# Side-chain substitutions in a minibinder against a DUF1330 domain protein

## The target surface

The surface covered by the binder combined helices, strands and an extended loop of a DUF1330 domain-containing protein from Sphingomonadales. The binder was a helical miniprotein of 94 residues. No binding measurements entered this work, and every structure and outcome was computed.

Target sequence: MAHDQQRAEVDRNYDAFTRSLGGILAAHRDQFALMRSGGIVAYFDKPGDAYREGVSRYPDMIFSIQEVTDEPIDLGFWSHVAHD

Starting binder: SRVYTLEEAVRAIRRALPDLDPDVLRHILIQLSREEIARIVEGFERGPEAGFREIARILVSQQNLEIFARQLRRASPEEFRRFVAAYREELRRR

This is the structural model for those sequences.
């Protein structure tokens, strides 16, 4: 189904983004990266701009948006540590 | 049960969370099944706490949690605290 393909794209991009973060953080902190097929396509100051560009470029809706930050979000210790 | 279009779901959630960026919601919702979307929407129709519990149960990926939580915190610190409480309670049940 389309949501499964979109979810897989998001996971693939997240993995790729995580590996790239150290190299882009100084230049792009607090921006939002538009991601496609494991690559960073462009950076935007607002997540809505990244989403709108993704819709414009990719009619199949297969893309993701990643916030460029290393700031932890305090949701709960177990969620961040217990993952495999 | 009920099927929501993407735009119906965005409008329903934003009735409870009016300051949340609708494009962040669209990005998250397109990843979910029709059943997952319905549970979230119907949760928010019962009240913010029920909606946040469904989000906490359904949004298990780190990316979705991070973008949702950060954008919610920026939009409404009060609702962010409600979400964090729901999220921590959901973790305790696992």
């Amino acid at each position: 189904m389309a949501h499964d393909q979109q979810r897989a794209e998001v996971d693939r991009n997240y993995d790729a983004f995580t590996r790239s973060l150290g190299g882009i953080l100084a230049a792009h902190r607090d921006q939002f990266a538009l991601m496609r097929s494991g690559g960073i396509v462009a950076y935007f100051d607002k997540p809505g701009d990244a989403y709108r560009e993704g819709v414009s470029r990719y009619p199949d809706m297969i893309f993701s948006i990643q916030e460029v930050t290393d700031e932890p979000i305090d949701l709960g210790f177990w969620s961040h540590v217990a993952h495999d | 049960s009920r099927v929501y279009t993407l735009e119906e779901a965005v409008r329903a959630i934003r009735r409870a969370l009016p300051d949340l960026d609708p494009d962040v919601l669209r990005h998250i919702l397109i990843q979910l099944s029709r059943e997952e979307i319905a549970r979230i929407v119907e949760g928010f129709e019962r009240g913010p706490e029920a909606g946040f519990r469904e989000i906490a149960r359904i949004l298990v990926s780190q990316q979705n949690l991070e973008i949702f939580a950060r954008q919610l915190r920026r939009a409404s610190p009060e609702e962010f605290r409600r979400f964090v409480a729901a999220y921590r309670e959901e973790l305790r049940r696992r």

Binder helix 2 lay against the target's helical residues P47, G48 and Y51, its strand residues S64 and I65, and its N-terminal helix. Binder helix 5 ran from target V10 and Y14 to the loop around I73, which helix 6 also covered. Each variant carried one binder substitution and was compared with its parent, the best design up to that point.

## Polar contacts of helices 2 and 5

The substitution R70->M removed a helix 5 arginine that formed a salt bridge with target E67, packed against T69 and I73, and hydrogen-bonded to the backbone of E71. With methionine in place, the modelled binder appeared to underperform the parent. M70 settled against target F32, and binder R73 lost its salt bridge to target E71. The new packing probably could not repay the loss of polar contacts along this acidic stretch.

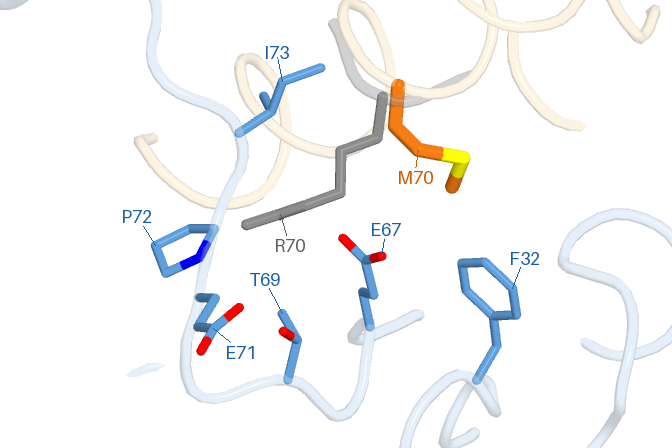
Binder R70->M, with the old side chain in gray, the new one in orange, and target F32, E67, T69, E71, P72 and I73 in blue. Only one of the repeated predictions is pictured each time, with dashes for its possible hydrogen bonds; the text follows the consensus of the predictions, so the two can differ.

In helix 2, R26->I replaced an arginine that rested against target Y51. With this change, the binder was predicted to hold the target far less firmly. No reliable bound arrangement emerged. Arginine can lay its long chain and flat, charged tip along an aromatic ring, which a short, branched isoleucine may have been unable to imitate.

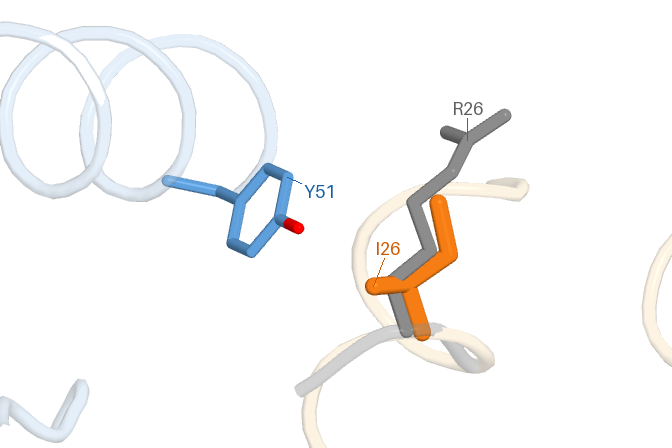
Binder R26->I beside target Y51.

Q31->E altered the end of helix 2, where the glutamine touched target V10 and made a backbone hydrogen bond to target R7. According to the model, the substitution likely diminished binding greatly. The binder could not be placed with confidence. Since the two side chains are nearly the same shape, the added charge or the loss of the amide donor was a plausible cause.

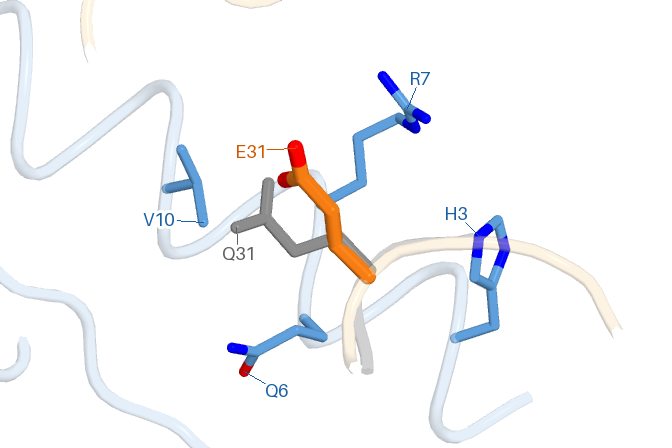
Binder Q31->E with target H3, Q6, R7 and V10.

R26->W put a large aromatic ring in place of the arginine lying on target Y51. With tryptophan there, the binder appeared in the prediction to fall far short of the parent. Its position on the target was again uncertain. Neither an aliphatic nor an aromatic replacement had served, suggesting that the charge or flexibility of arginine mattered.

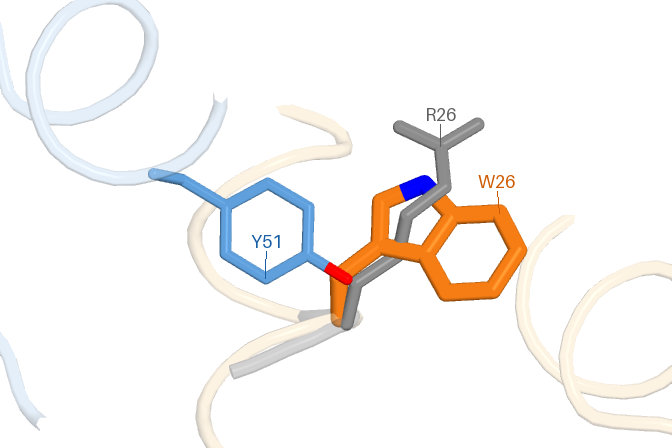
Binder R26->W beside target Y51, with the variant laid onto the parent's pose.

## The margins of helices 5 and 6

Q71->W enlarged a helix 5 residue that only grazed target F32. This variant was computed to grip the target less firmly. The tryptophan merely brushed target F32 and I65, while binder R70 lost its packing on target T69. The added bulk seemed to disturb a neighbor without finding a seat of its own.

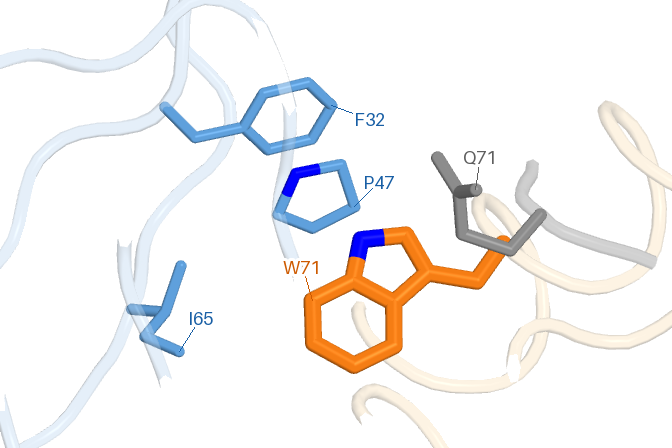
Binder Q71->W with target F32, P47 and I65.

In helix 6, F83->I replaced a phenylalanine in marginal contact with target L75. The model indicated that binding was likely reduced. I83 kept no consistent contact with the target, and binder Y87 came away from target L75, although binder L65 gained contact with target W78. The phenylalanine may have helped position helix 6 against the loop.

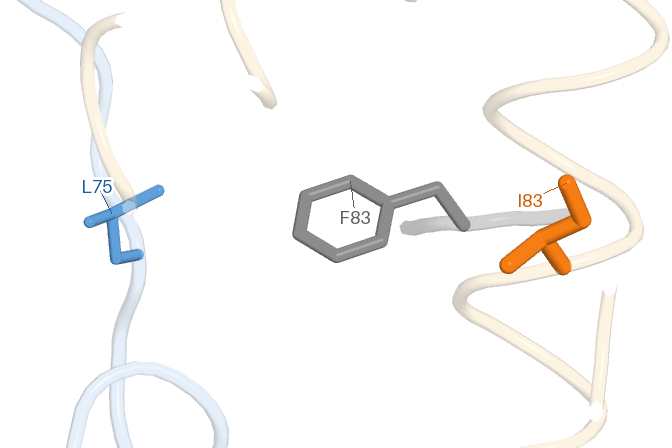
Binder F83->I near target L75.

## The central strand and its flanks

H27->R changed the helix 2 histidine that packed against target strand residues S64 and I65. With arginine in place, the modelled binder appeared to underperform the parent by a wide margin. No dependable complex was obtained. A long, charged side chain was presumably hard to accommodate so near the middle of the interface.

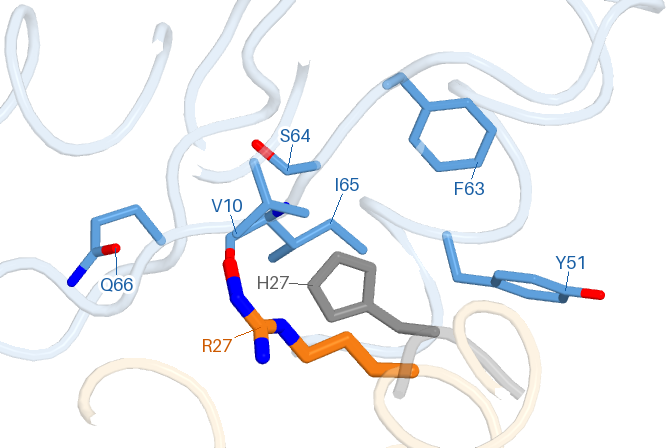
Binder H27->R among target V10, Y51, F63, S64, I65 and Q66.

Q31->M exchanged the glutamine beside target R7 and V10 for a nonpolar residue of similar length. The binder's predicted hold on the target became far weaker. As with glutamate, its placement was unresolved, and together the two variants suggested that this site preferred a neutral, polar side chain.

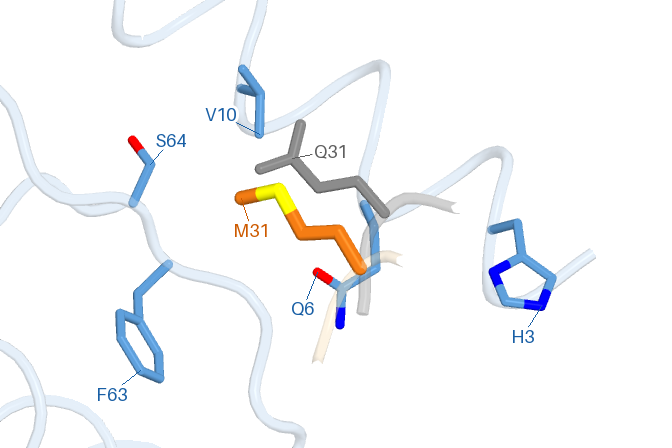
Binder Q31->M with target H3, Q6, V10, F63 and S64.

Y87->N shortened a helix 6 residue that lay against target L75 and S79. By the model's account, the substitution likely weakened binding. N87 made no lasting target contact, and although binder F80 picked up target L75, several contacts elsewhere disappeared. Asparagine was probably too small and polar to cover the loop as the ring had.

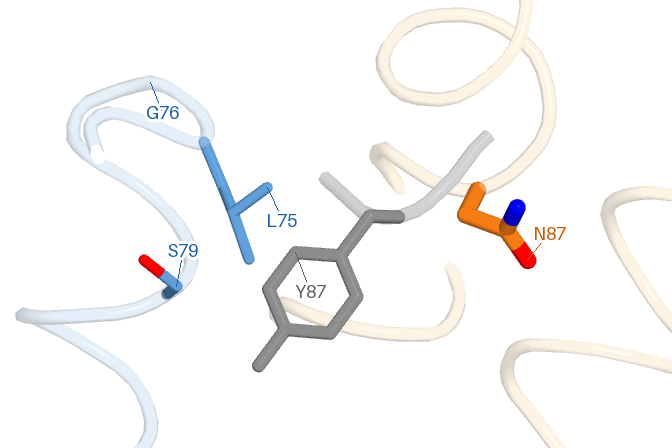
Binder Y87->N with target L75, G76 and S79.

L32->P fell in the loop after helix 2, where leucine made only glancing contact with target H3 and R7. With proline in place, the binder appeared in the calculation to trail the parent badly. P32 had no stable target contact, and binder V24 lost its packing on target P47, while binder I67 gained some on target I65. Proline restricts the backbone and may have shifted the adjoining helix.

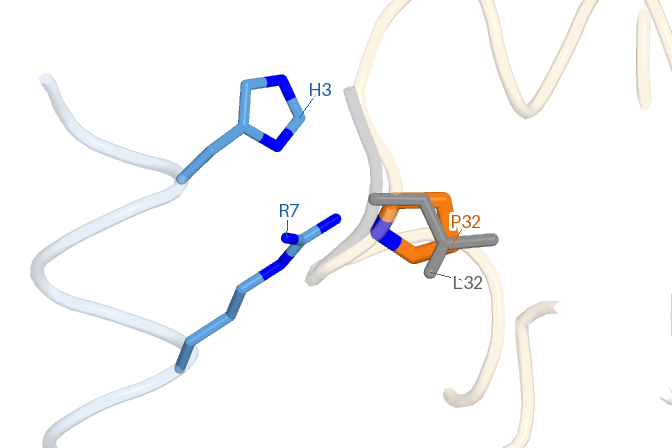
Binder L32->P near target H3 and R7.

Q63->N removed one methylene from a helix 5 glutamine that touched target V10 and Y14 and hydrogen-bonded to the backbone of I65. The binder was predicted to hold the target about as firmly as before. Asparagine preserved all three interactions, so either length of amide seemed adequate. The substitution was not carried forward.

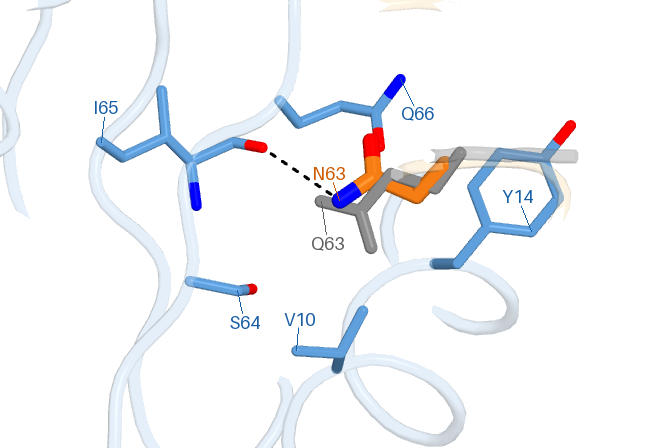
Binder Q63->N with target V10, Y14, S64, I65 and Q66.

L32->E placed an acid at the loop position where leucine had skimmed target H3 and R7. From the model, the change likely diminished binding. E32 formed a salt bridge with target R7, but the backbone hydrogen bond from binder Q31 to that arginine was lost. Taken with the proline result, this suggested that leucine helped shape the loop, a role the new ion pair did not replace.

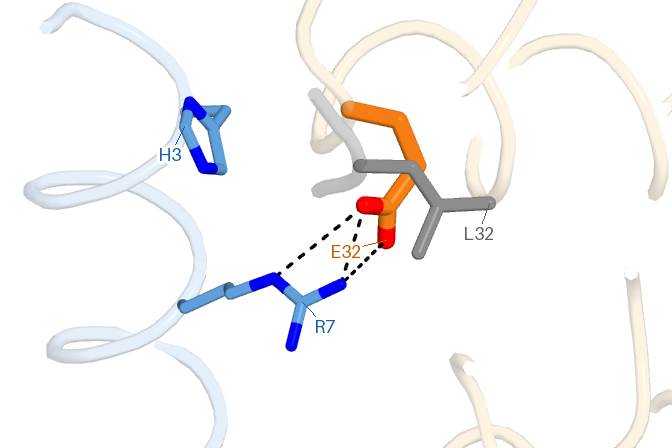
Binder L32->E near target H3 and R7.

## Around target F32, Y51 and I65

H27->Y put a larger ring in place of the histidine on target S64 and I65. With tyrosine in place, the modelled binder appeared to outbind the parent, and this variant became the new parent. Y27 kept both contacts, reached target Y51 and F63, and hydrogen-bonded to the backbone of I65. The gain probably came from filling more of the site while pairing with an available backbone group of the strand.

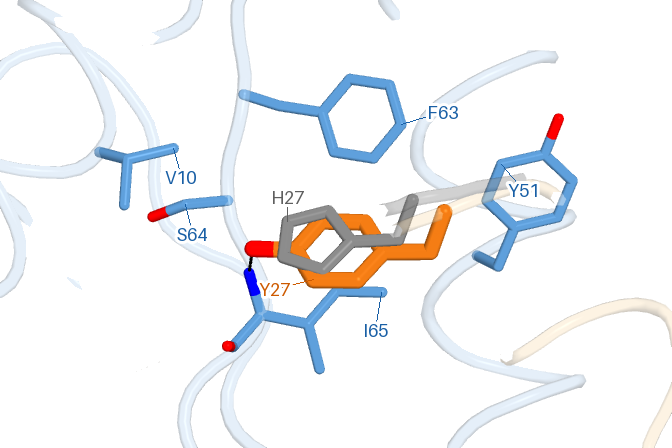
Binder H27->Y among target V10, Y51, F63, S64 and I65.

On that background, I67->F replaced a helix 5 isoleucine that leaned on target F32. The binder was computed to hold the target more firmly, and the substitution was kept. F67 spanned target F32 and P47, apparently fitting this nonpolar patch more fully. Binder Q63 gained a hydrogen bond to target Q66, and binder Q71 engaged target F32 and E67, although binder F83 lost contact with target L75.

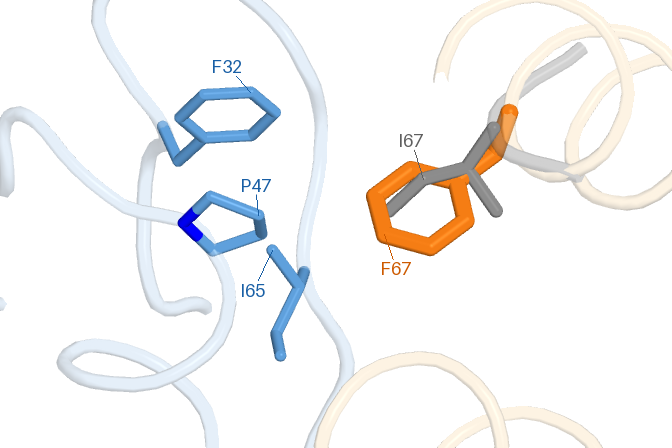
Binder I67->F with target F32, P47 and I65.

N64->P changed an asparagine early in helix 5 that scarcely reached target V10. The model indicated that it likely enhanced binding, and it too passed into the parent. Proline touched V10 just as lightly, but packing was gained between binder Q31 and target V10 and between binder F67 and target I65. Proline is often tolerated in the first turn of a helix, and here it may have steadied the backbone in a favorable position.

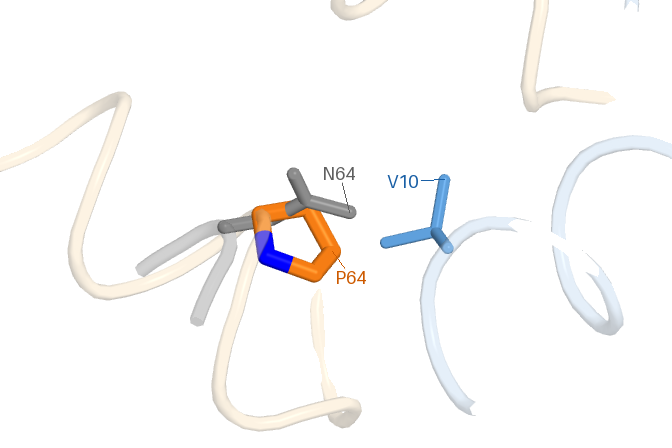
Binder N64->P near target V10.

In helix 1, L6->M replaced a leucine at the fringe of target Y51. With methionine in place, the binder appeared in the prediction to match the parent, which was retained. M6 had no persistent target contact, and binder I30 lost its packing on target Q6, apparently at little cost.

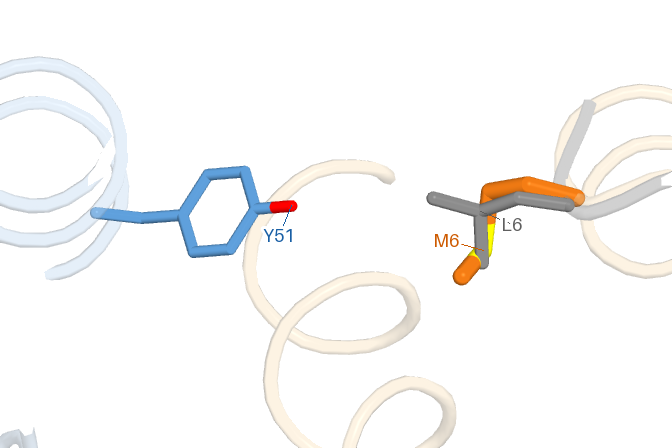
Binder L6->M near target Y51.

Y27->L removed the tyrosine that packed against target Y51, S64 and I65 and bonded to the I65 backbone. With leucine, the binder was expected to hold the target far less firmly. L27 still touched target P47, Y51 and I65, but the hydrogen bond was gone and binder F67 no longer reached target I65. Nonpolar contact alone seemed a poor substitute for a ring bearing a polar group.

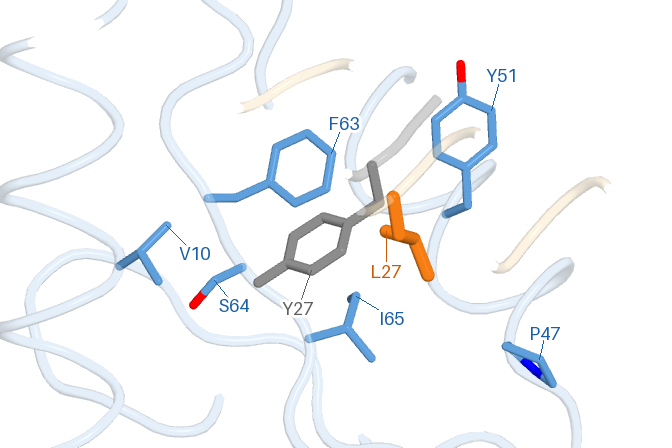
Binder Y27->L among target V10, P47, Y51, F63, S64 and I65.

L6->I moved the branch point of the leucine that lightly touched target Y51. According to the model, this likely reduced binding. I6 packed against Y51, while contacts from binder I30 to target Q6 and from binder A69 to target I73 were lost. The first loss had been harmless with methionine, so the contacts did not clearly explain the result. Branching close to the backbone may have suited helix 1 poorly.

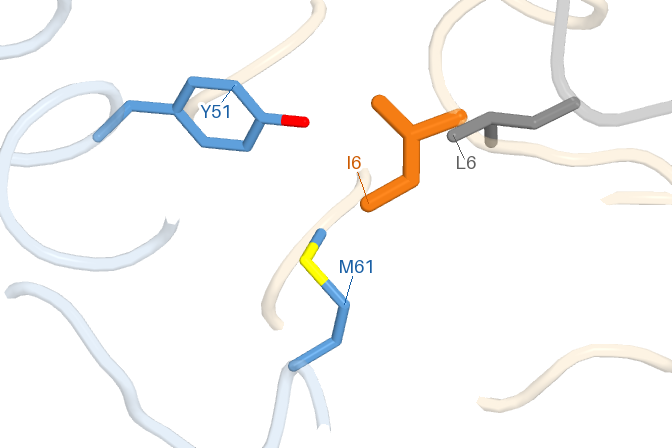
Binder L6->I with target Y51 and M61.

## The interface as a whole

The best design combined H27->Y/N64->P/I67->F. It was predicted to bind far better than the starting binder, and its interface was modelled with confidence.

Final binder: SRVYTLEEAVRAIRRALPDLDPDVLRYILIQLSREEIARIVEGFERGPEAGFREIARILVSQQPLEFFARQLRRASPEEFRRFVAAYREELRRR

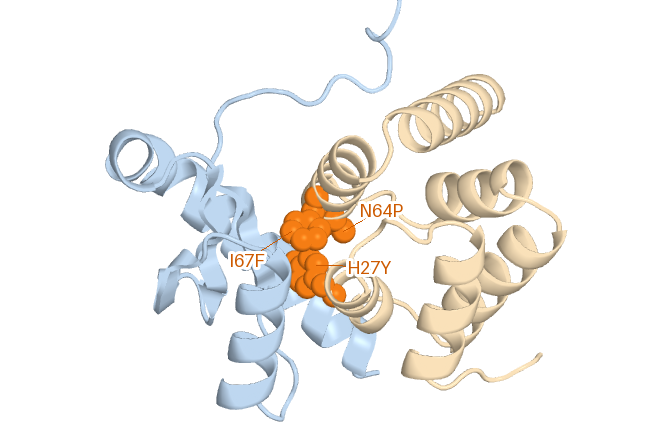
The final complex, with the target in pale blue, the binder in pale orange, and the side chains that differ from the start as orange spheres.

At the center of this surface, the predictions favored two aromatic binder residues: a tyrosine at 27, packed against target Y51 and hydrogen-bonded to the I65 backbone, and a phenylalanine at 67, covering target F32, P47 and I65. Proline at binder position 64 appeared to support them indirectly. Around this center, they favored glutamine at binder position 31, either amide at 63, arginine at 26 against target Y51, and arginine at 70 beside the target's acidic stretch. Aromatic residues at binder positions 83 and 87 were preferred near target L75.

The predictions argued against charge at binder positions 27 and 31, nonpolar replacements at 26, 31 and 70, leucine at 27, and tryptophan at 71. They also counselled care where direct contact was slight, since leucine at binder position 32 outperformed both proline and glutamate, and position 6 accepted methionine but suffered with isoleucine.